# Tuning a nanobody against an EthD domain protein

The target, an EthD domain-containing protein from Candidatus Schekmanbacteria: MLNIIVCYRLKPEVTNEEYEKYFKQEKYPLVMSFPSVNTFKLNRVMETLEGKGTADYVGVLEIESLASYQRDRETIEFQEFLSKWITFVEPSSINVSYVEEVRI

The starting nanobody (VHH): QVQLVESGGGSVQPGGSLRLSCVVSGYTSDDYPVGWFRQVPGKGLEWVSGIIVKEDYTYYADSVKGRFTISQDNAKNTVYLQMNSLKPEDTAMYYCAAADLSPRSPGKFKYWGKGTQVTVSS

Structure prediction before any mutation:
Amino acid sequence: MLNIIVCYRLKPEVTNEEYEKYFKQEKYPLVMSFPSVNTFKLNRVMETLEGKGTADYVGVLEIESLASYQRDRETIEFQEFLSKWITFVEPSSINVSYVEEVRI
Amino acid sequence: QVQLVESGGGSVQPGGSLRLSCVVSGYTSDDYPVGWFRQVPGKGLEWVSGIIVKEDYTYYADSVKGRFTISQDNAKNTVYLQMNSLKPEDTAMYYCAAADLSPRSPGKFKYWGKGTQVTVSS
């Protein structure tokens, strides 16, 4: 299964409640509308159990392929979503990984 | 009123370089996403690169990473796109655009320039 993992911190002035309202009302429906996206889950980091905490949220997108995801990212609609999203997050904290599940 | 004016387009051979400029006027916010888009006749708009002006945070389409660099000069209200190692596939009309971050317009690129032509031919 192919996934995109997105880690980031919120800007100091943005509350979890404010961000999660935006996610539920705007980000989730929009991201799920892109052809490459099969599922989208948002995880709130409750506590960093070991090491230095680097993220407030971890998003997980299941995608059809990297190529189809990159085509979606280059659309005006995707860039408009990014333009809104980055008003909530610290841009320097954003880490995006393309990952494949290591199956047992 | 917000206005964007592109310049710096032209004709160049493959492997050449051009620097596009986008002068932004009439805007009152200092935290504005600015983007470069391009269009080949008969194709839709393709996003190329973007910058968050206040934070100097930059991002690029995969097709231009390593070849194009977006930058800014806030004293001149100008965003630049340095295009190196140009390929025939980069031939397009290039537009700069600025996002409207008002509550009613969540991140839409509302303000657009008229474009500048880039032609890469051998």
């Amino acid at each position: 299964m192919l996934n995109i993992i997105v880690c980031y911190r919120l800007k100091p002035e943005v509350t979890n409640e404010e961000y999660e309202k935006y996610f539920k009302q705007e980000k989730y429906p929009l991201v799920m509308s892109f052809p490459s996206v099969n599922t989208f889950k948002l995880n709130r980091v409750m506590e960093t159990l070991e090491g230095k905490g680097t993220a407030d949220y971890v998003g997980v997108l299941e995608i059809e392929s990297l190529a189809s995801y990159q085509r979606d990212r280059e659309t005006i609609e995707f860039q408009e979503f990014l333009s809104k999203w980055i008003t909530f997050v610290e841009p320097s904290s954003i880490n995006v990984s393309y990952v494949e599940e290591v199956r047992i | 009123q917000v206005q964007l004016v592109e310049s710096g387009g032209g004709s160049v051979q493959p492997g050449g370089s051009l620097r596009l400029s986008c002068v932004v006027s009439g805007y009152t916010s200092d935290d504005y996403p600015v983007g470069w888009f391009r269009q080949v006749p008969g194709k839709g708009l393709e996003w190329v690169s973007g910058i968050i002006v206040k934070e100097d945070y930059t991002y690029y389409a995969d097709s231009v990473k390593g070849r194009f660099t977006i930058s800014q000069d806030n004293a001149k209200n100008t965003v630049y796109l340095q295009m190196n190692s140009l390929k025939p596939e980069d031939t397009a009309m290039y537009y700069c655009a600025a996002a409207d971050l008002s509550p009613r317009s969540p991140g839409k690129f509302k303000y657009w320039g008229k474009g500048t032509q880039v032609t890469v031919s051998s």

The site considered here was a helical stretch of the target from Gln70 to Pro91, mixing charged, polar and hydrophobic side chains. Residues are numbered sequentially along each chain, not by an antibody scheme.

All structures and binding effects below are computed estimates that only experiments could confirm. Each candidate was made from, and compared with, the best design up to that point, called the parent. The first parent, the starting nanobody, could not be placed reliably on the target.

## 1. Asp31Ser + Tyr59His + Pro106Glu

These swaps changed one residue in each of the binder's three loops, CDR1, CDR2 and CDR3, none with a known contact. All told, the variant was predicted to bind more weakly than the parent. Its position also remained uncertain, so no contact explained the decline.

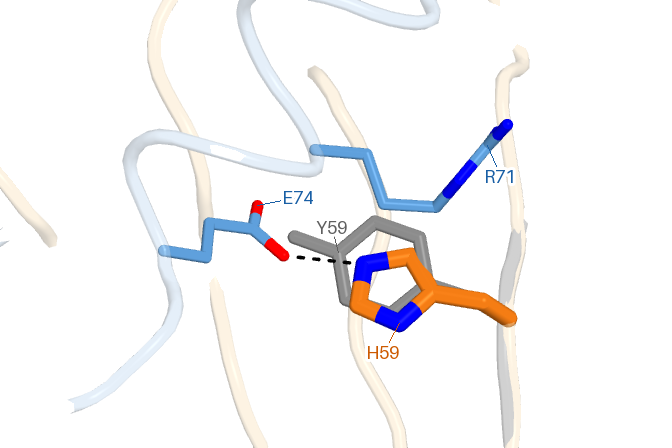
Tyr59His near target Arg71 and Glu74, with the old binder laid onto the new pose (old side chain gray, new one orange, target residues blue). Here and below, any dashes link polar atoms that lie close in one sampled model; the text counts only contacts that most of the models share.

## 2. Ile52Arg + Gly107Asp

Charges replaced hydrophobic Ile52 in CDR2 and flexible Gly107 in CDR3, neither of which had an established partner. Carrying them, the binder was expected to attach less firmly. No dependable pose emerged to show whether either charge could pair with the target.

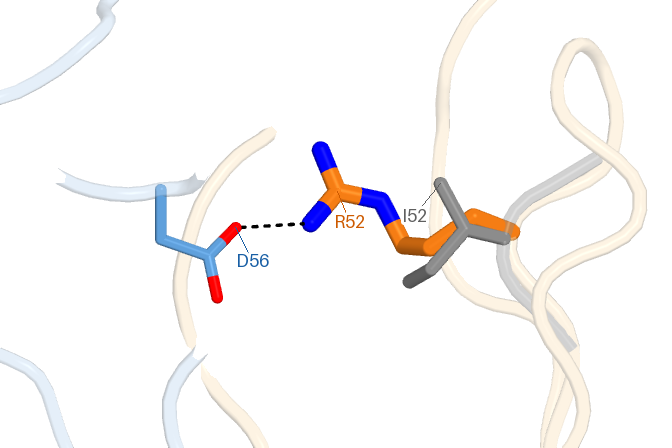
Ile52Arg near target Asp56, with the old binder laid onto the new pose.

## 3. Tyr57Leu + Gly107Asn + Phe109His

Tyr57 in CDR2 lost its ring, while in CDR3 Gly107 gained an amide and Phe109 became more polar. Their earlier contacts were unknown. Set against the parent, the variant's predicted binding was inferior. Its placement stayed unresolved, as did the cause.

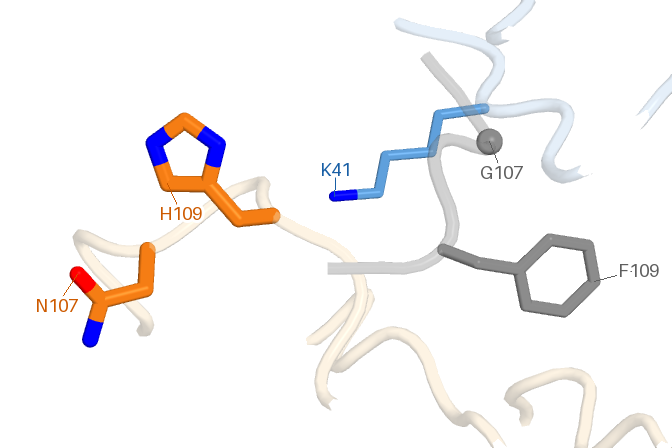
Phe109His and Gly107Asn with target Lys41, the old binder laid onto the new pose.

## 4. Pro106Val + Phe109Trp

Two CDR3 residues with no assigned contacts changed: valine replaced a rigid proline, and tryptophan enlarged an aromatic side chain. In the model, the variant engaged the target less strongly than the parent did. The added hydrophobic surface brought no convincing pose.

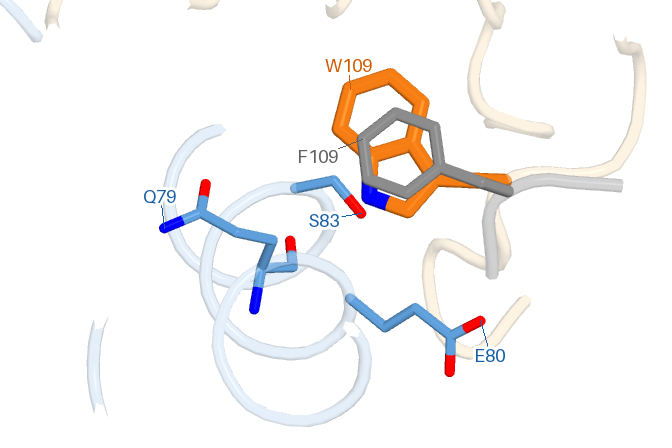
Phe109Trp with target Gln79, Glu80 and Ser83.

## 5. Asp31Tyr + Lys108Tyr

Tyrosines replaced an acid in CDR1 and a base in CDR3, whose partners were undetermined. Given these swaps, the variant was expected to fall short of the parent in binding. Tyrosine often serves antibody interfaces well, but here no clear interface formed.

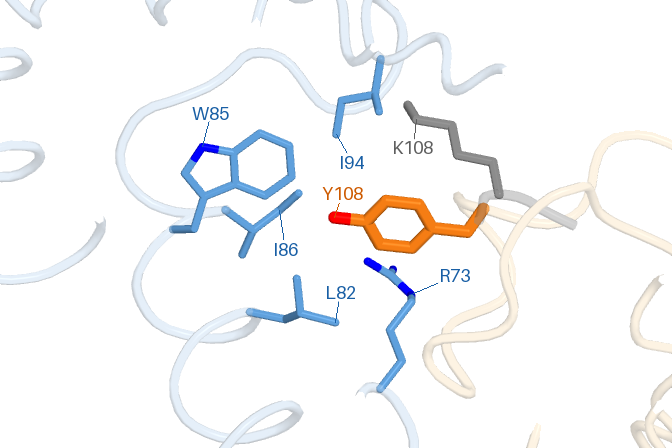
Lys108Tyr with target Arg73, Leu82, Trp85, Ile86 and Ile94, the old binder laid onto the new pose.

## 6. Pro33Thr + Ala99Ile + Leu101Gly

Pro33 in CDR1 became polar, while CDR3 gained bulk at position 99 and shed it at 101. None had a known contact. Carrying these swaps, the binder was predicted to bind worse than the parent. It too lacked a trustworthy pose, leaving the reason open.

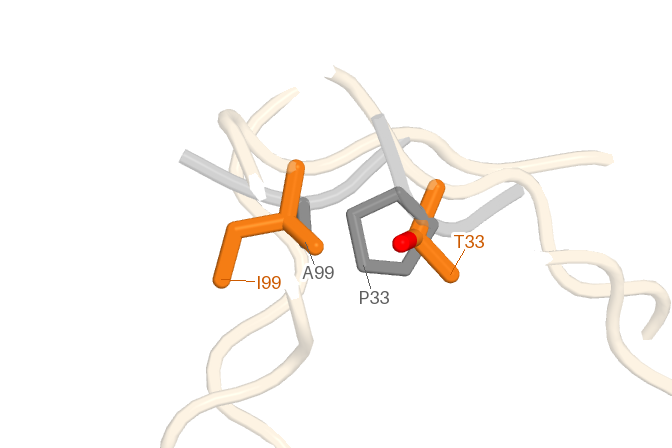
Pro33Thr and Ala99Ile, with the old binder laid onto the new pose and no target residue near enough to draw.

## 7. Asp31Glu + Phe109Tyr

These conservative swaps lengthened a CDR1 acid and added a hydroxyl to a CDR3 ring, again at positions without known partners. All told, the variant's computed binding was weaker. It found no definite position, and the starting nanobody remained the parent.

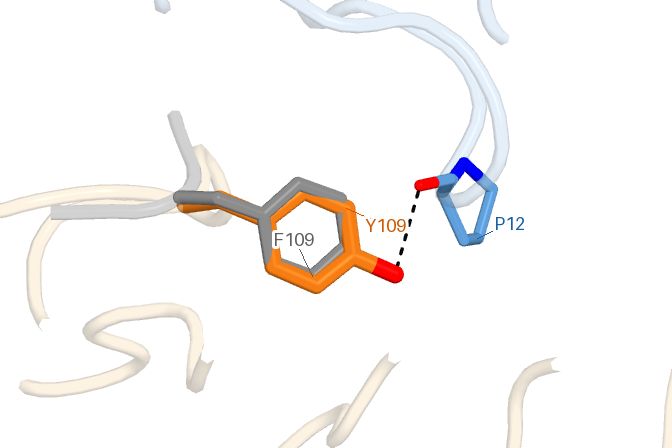
Phe109Tyr near target Pro12, with the old binder laid onto the new pose.

## 8. Asp31Ser + Phe109Ile

The same two residues, with contacts still undefined, became a small neutral serine and a branched isoleucine. Carrying this pair, the binder was predicted to attach more firmly, and it became the parent.

A credible pose now appeared. Binder Ser31 grazed target Ile86, while binder Ile109 lay against target Glu80 and made a backbone hydrogen bond to it. Removing a charge near hydrophobic Ile86 may have helped, but neither swap was tested alone, and Asp31Ser had also been part of the first candidate.

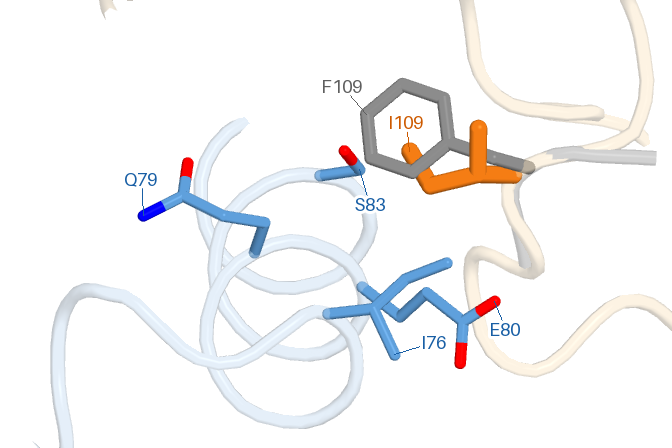
Phe109Ile with target Ile76, Gln79, Glu80 and Ser83.

## 9. Ile52Phe + Gly107Asn

Binder Ile52 rested on target Ile86 and Pro91, and binder Gly107 lightly brushed target Glu80, Ser83 and Lys84. Set against the parent, the variant's modelled binding was far inferior, and the pose became unreliable. Both swaps added bulk beside the target, so either could have crowded the interface.

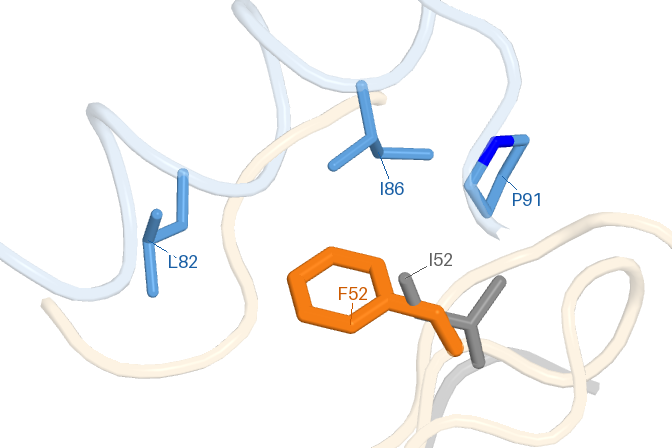
Ile52Phe with target Leu82, Ile86 and Pro91, the variant laid onto the parent's pose.

## 10. Pro103Thr + Ile109Thr

In CDR3, Pro103 just reached target Lys84, while Ile109 packed against and hydrogen-bonded to target Glu80. The variant was computed to engage the target much less strongly than the parent did, with no settled pose. Losing proline may have loosened the loop, or threonine may have offered too little nonpolar surface at 109.

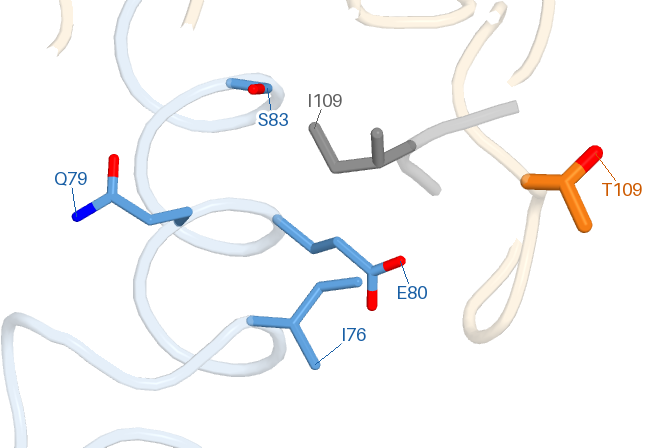
Ile109Thr with target Ile76, Gln79, Glu80 and Ser83, the variant laid onto the parent's pose.

## 11. Tyr57Arg + Ile109Val

Binder Tyr57 leaned on target Ile94, and binder Ile109 on target Glu80. Given these swaps, the variant was expected to fall far short of the parent in binding. It could no longer be placed with confidence. Arginine's charge plausibly suited Ile94 poorly, and valine left one carbon fewer for packing at 109.

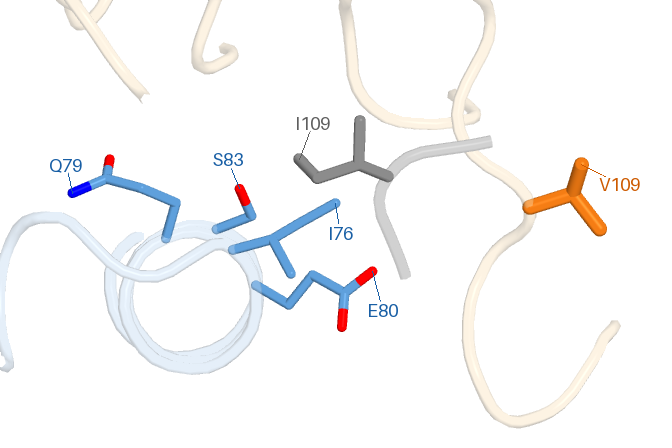
Ile109Val with target Ile76, Gln79, Glu80 and Ser83, the variant laid onto the parent's pose.

## 12. Tyr59Phe + Gly107Val

Binder Tyr59 packed against target Leu82, while binder Gly107 skimmed target Glu80, Ser83 and Lys84. Carrying these swaps, the binder was predicted to bind far worse than the parent, and its pose dissolved. Phenylalanine kept the ring, making branched valine the likelier problem, though the missing hydroxyl could also have mattered.

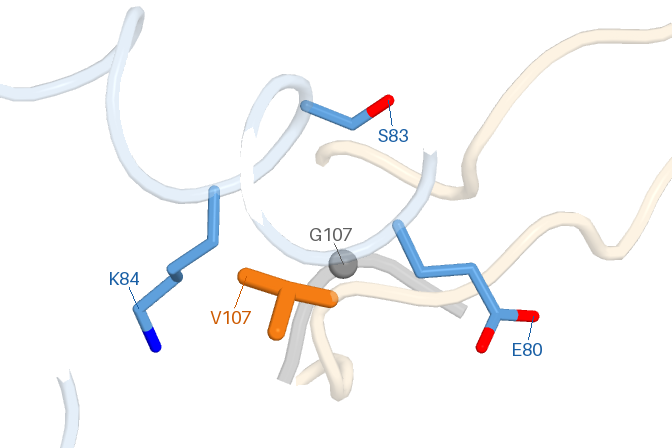
Gly107Val with target Glu80, Ser83 and Lys84, the variant laid onto the parent's pose.

## 13. Tyr59His + Ser105Tyr + Gly107Gln

Besides binder Tyr59, on target Leu82, and binder Gly107, close to the helix, this candidate changed Ser105, which shared a backbone hydrogen bond with target Lys84. All told, the variant was predicted to bind much more weakly, and no reliable pose remained. Two larger side chains may have distorted CDR3. Every Gly107 replacement had fared poorly, although always alongside other swaps.

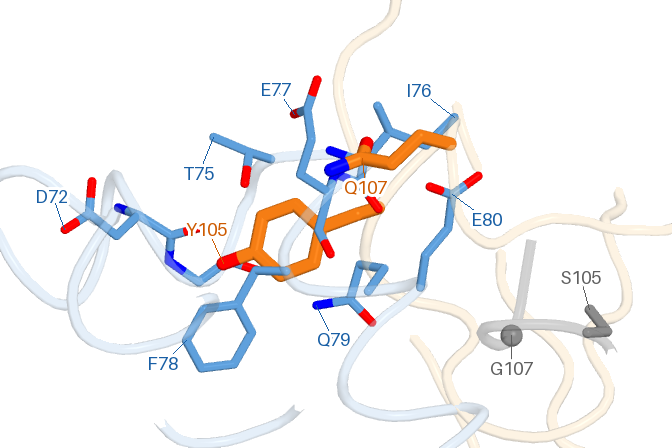
Ser105Tyr and Gly107Gln with target residues including Arg73, Ile76, Gln79 and Glu80, the variant laid onto the parent's pose.

## 14. Tyr57Glu + Tyr59Arg

The two CDR2 tyrosines covered target Ile94 and Leu82, respectively. Carrying charged residues in their place, the binder was expected to attach far less firmly. Its placement became uncertain, perhaps because burying charges against hydrophobic side chains is costly.

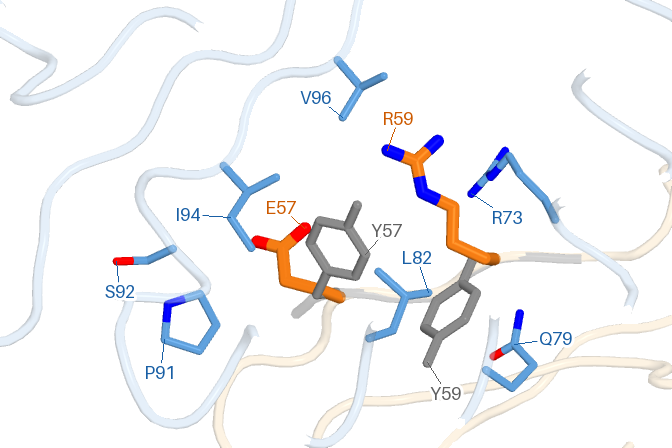
Tyr59Arg and Tyr57Glu with target residues including Arg73, Gln79, Leu82 and Ile94, the variant laid onto the parent's pose.

## 15. Pro33Lys + Pro106Ser

Binder Pro33 sat against target Ser83 and Ile86, and binder Pro106 made glancing contact with target Glu80 and Lys84. Set against the parent, the variant's predicted binding was far superior, and it became the new parent.

Binder Lys33 packed on target Ser83 and hydrogen-bonded to both Ser83 and the backbone of Gln79, while binder Ser106 only brushed target Lys84. Lysine can reach out and donate hydrogen bonds as proline cannot, which may explain the gain, though the swaps were not separated.

The interface also shifted. Framework residues Phe37, Leu45 and Trp47 gained packing on target Gln79, Ile76 and Arg73, respectively. The CDR2 tyrosines left target Ile94 and Leu82, and binder Asp62 lost a backbone hydrogen bond to target Glu74.

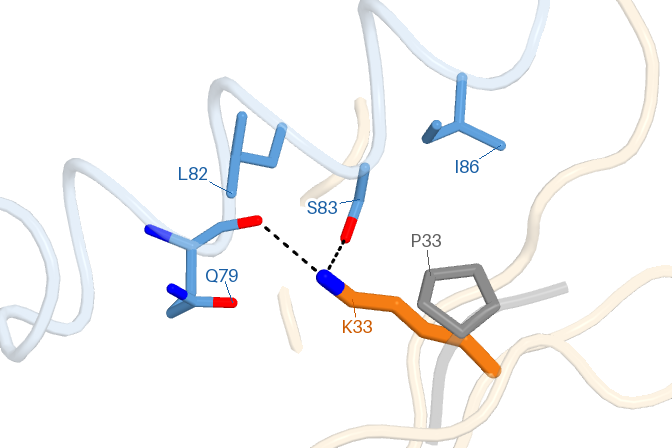
Pro33Lys with target Gln79, Leu82, Ser83 and Ile86.

## 16. Ile52Leu + Tyr59Thr + Ile109Phe

Binder Ile52 lay on target Ile86 and Pro91, Tyr59 now hydrogen-bonded to target Gln79, and Ile109 still held target Glu80. In the model, the variant engaged the target more strongly than the parent did, and all three swaps were carried forward.

Leu52 kept both hydrophobic contacts, whereas Thr59 only grazed target Arg73. Phe109, the original residue restored, kept the backbone hydrogen bond and spread over both Gln79 and Glu80. Its broader face may have offset losses elsewhere: binder Phe37 left Gln79, and Lys33 lost its bond to the Gln79 backbone and its packing on Ser83. Phenylalanine was thus compatible with this pose, despite its replacement in candidate 8.

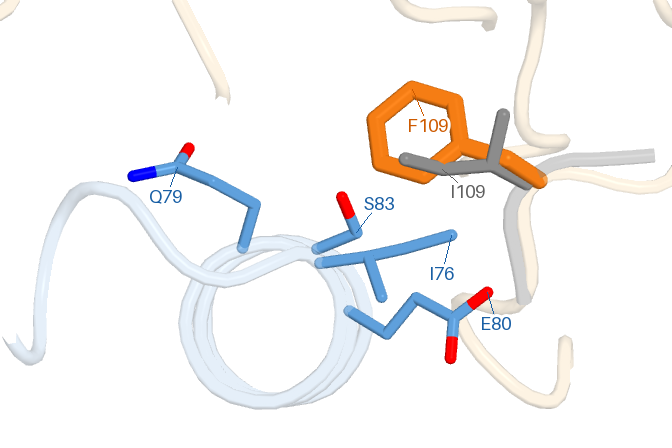
Ile109Phe with target Ile76, Gln79, Glu80 and Ser83.

## 17. Ala99Gly + Phe109Leu

In CDR3, Ala99 lightly touched target Ser83, and Phe109 covered target Gln79 and Glu80. Given these swaps, the variant was expected to fall well short of the parent in binding.

Gly99 made no lasting contact, and Leu109 kept its hold on Glu80 but not Gln79. Binder Lys33 lost a hydrogen bond to Gln79, Trp47 left target Arg73, and Leu52 left target Pro91. New packing by Lys33 on Ser83 and Tyr57 on Ile86, and a salt bridge from binder Glu55 to target Lys11, did not compensate. The smaller side chains may have let the binder slip, or glycine may have loosened CDR3.

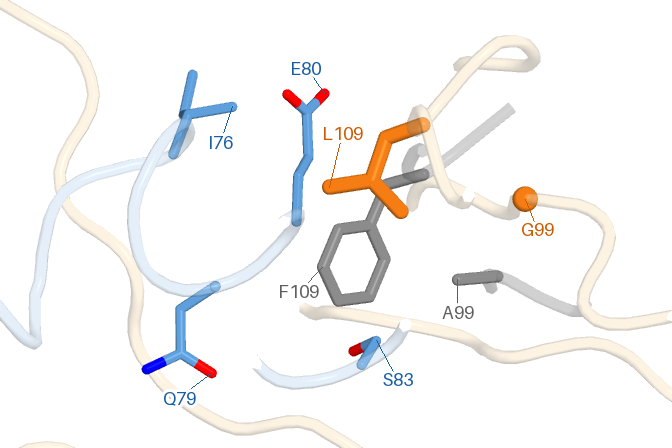
Phe109Leu and Ala99Gly with target Ile76, Gln79, Glu80 and Ser83.

## 18. Leu52Val + Ser102His

Binder Leu52 packed against target Ile86 and Pro91, while Ser102 in CDR3 just reached target Thr87. Carrying these swaps, the binder was predicted to bind about like the parent, which was retained.

Val52 only skimmed Ile86, and His102 stayed marginal at Thr87. Binder Tyr57 gained packing on target Pro91 and Ile94, and binder Glu55 paired with target Lys11, possibly making up for the shorter valine.

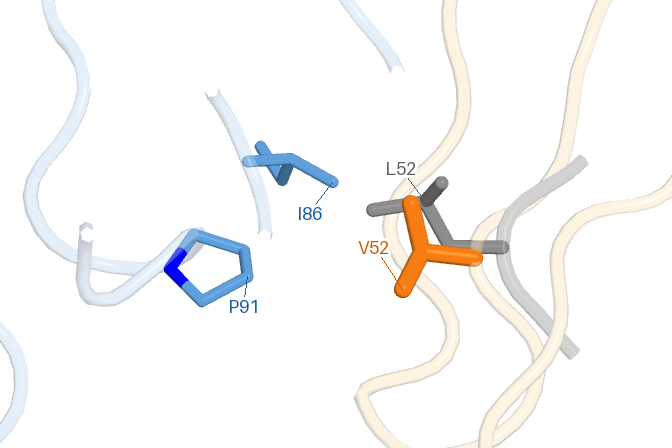
Leu52Val with target Ile86 and Pro91.

## The resulting design

Candidate 16 was the best overall: QVQLVESGGGSVQPGGSLRLSCVVSGYTSDSYKVGWFRQVPGKGLEWVSGILVKEDYTTYADSVKGRFTISQDNAKNTVYLQMNSLKPEDTAMYYCAAADLSPRSSGKFKYWGKGTQVTVSS

It differed from the start by Asp31Ser + Pro33Lys + Ile52Leu + Tyr59Thr + Pro106Ser. Its predicted binding was far better, and its interface was modelled with confidence.

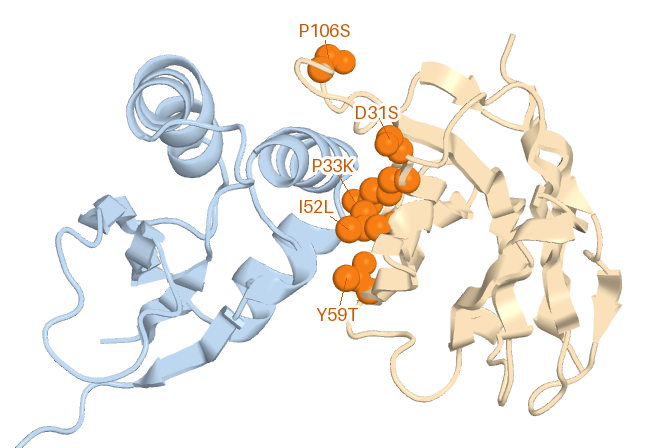
The final complex, with the target pale blue, the binder pale orange and side chains differing from the start as orange spheres.

## What this target wants

The predictions favored a binder that combined hydrogen bonds with packing along the target's helical face. At the center, a long donor, binder Lys33, reached target Gln79 and Ser83. An aromatic ring, Phe109, covered target Gln79 and Glu80, while a basic residue, Lys108, formed a salt bridge with Glu80. Backbone hydrogen bonds tied binder positions 105 and 109 to target Lys84 and Glu80.

At one end, medium-sized aliphatic side chains suited the site: binder Leu52 on target Ile86 and Pro91, and Leu101 on Ser83 and Ile86. At the other, framework aromatics contributed, with Phe37 and Trp112 on target Ile76 and Trp47 across Arg73, Glu74 and Gln79. Binder Glu46 lay near the like-charged target Glu74, a possible repulsion that went untested.

The predictions argued against replacing Gly107, putting a ring or charge at 52, charging 57 or 59, and shrinking Phe109 together with Ala99 in the final design. Because every candidate combined swaps, these preferences remain inferences about individual positions.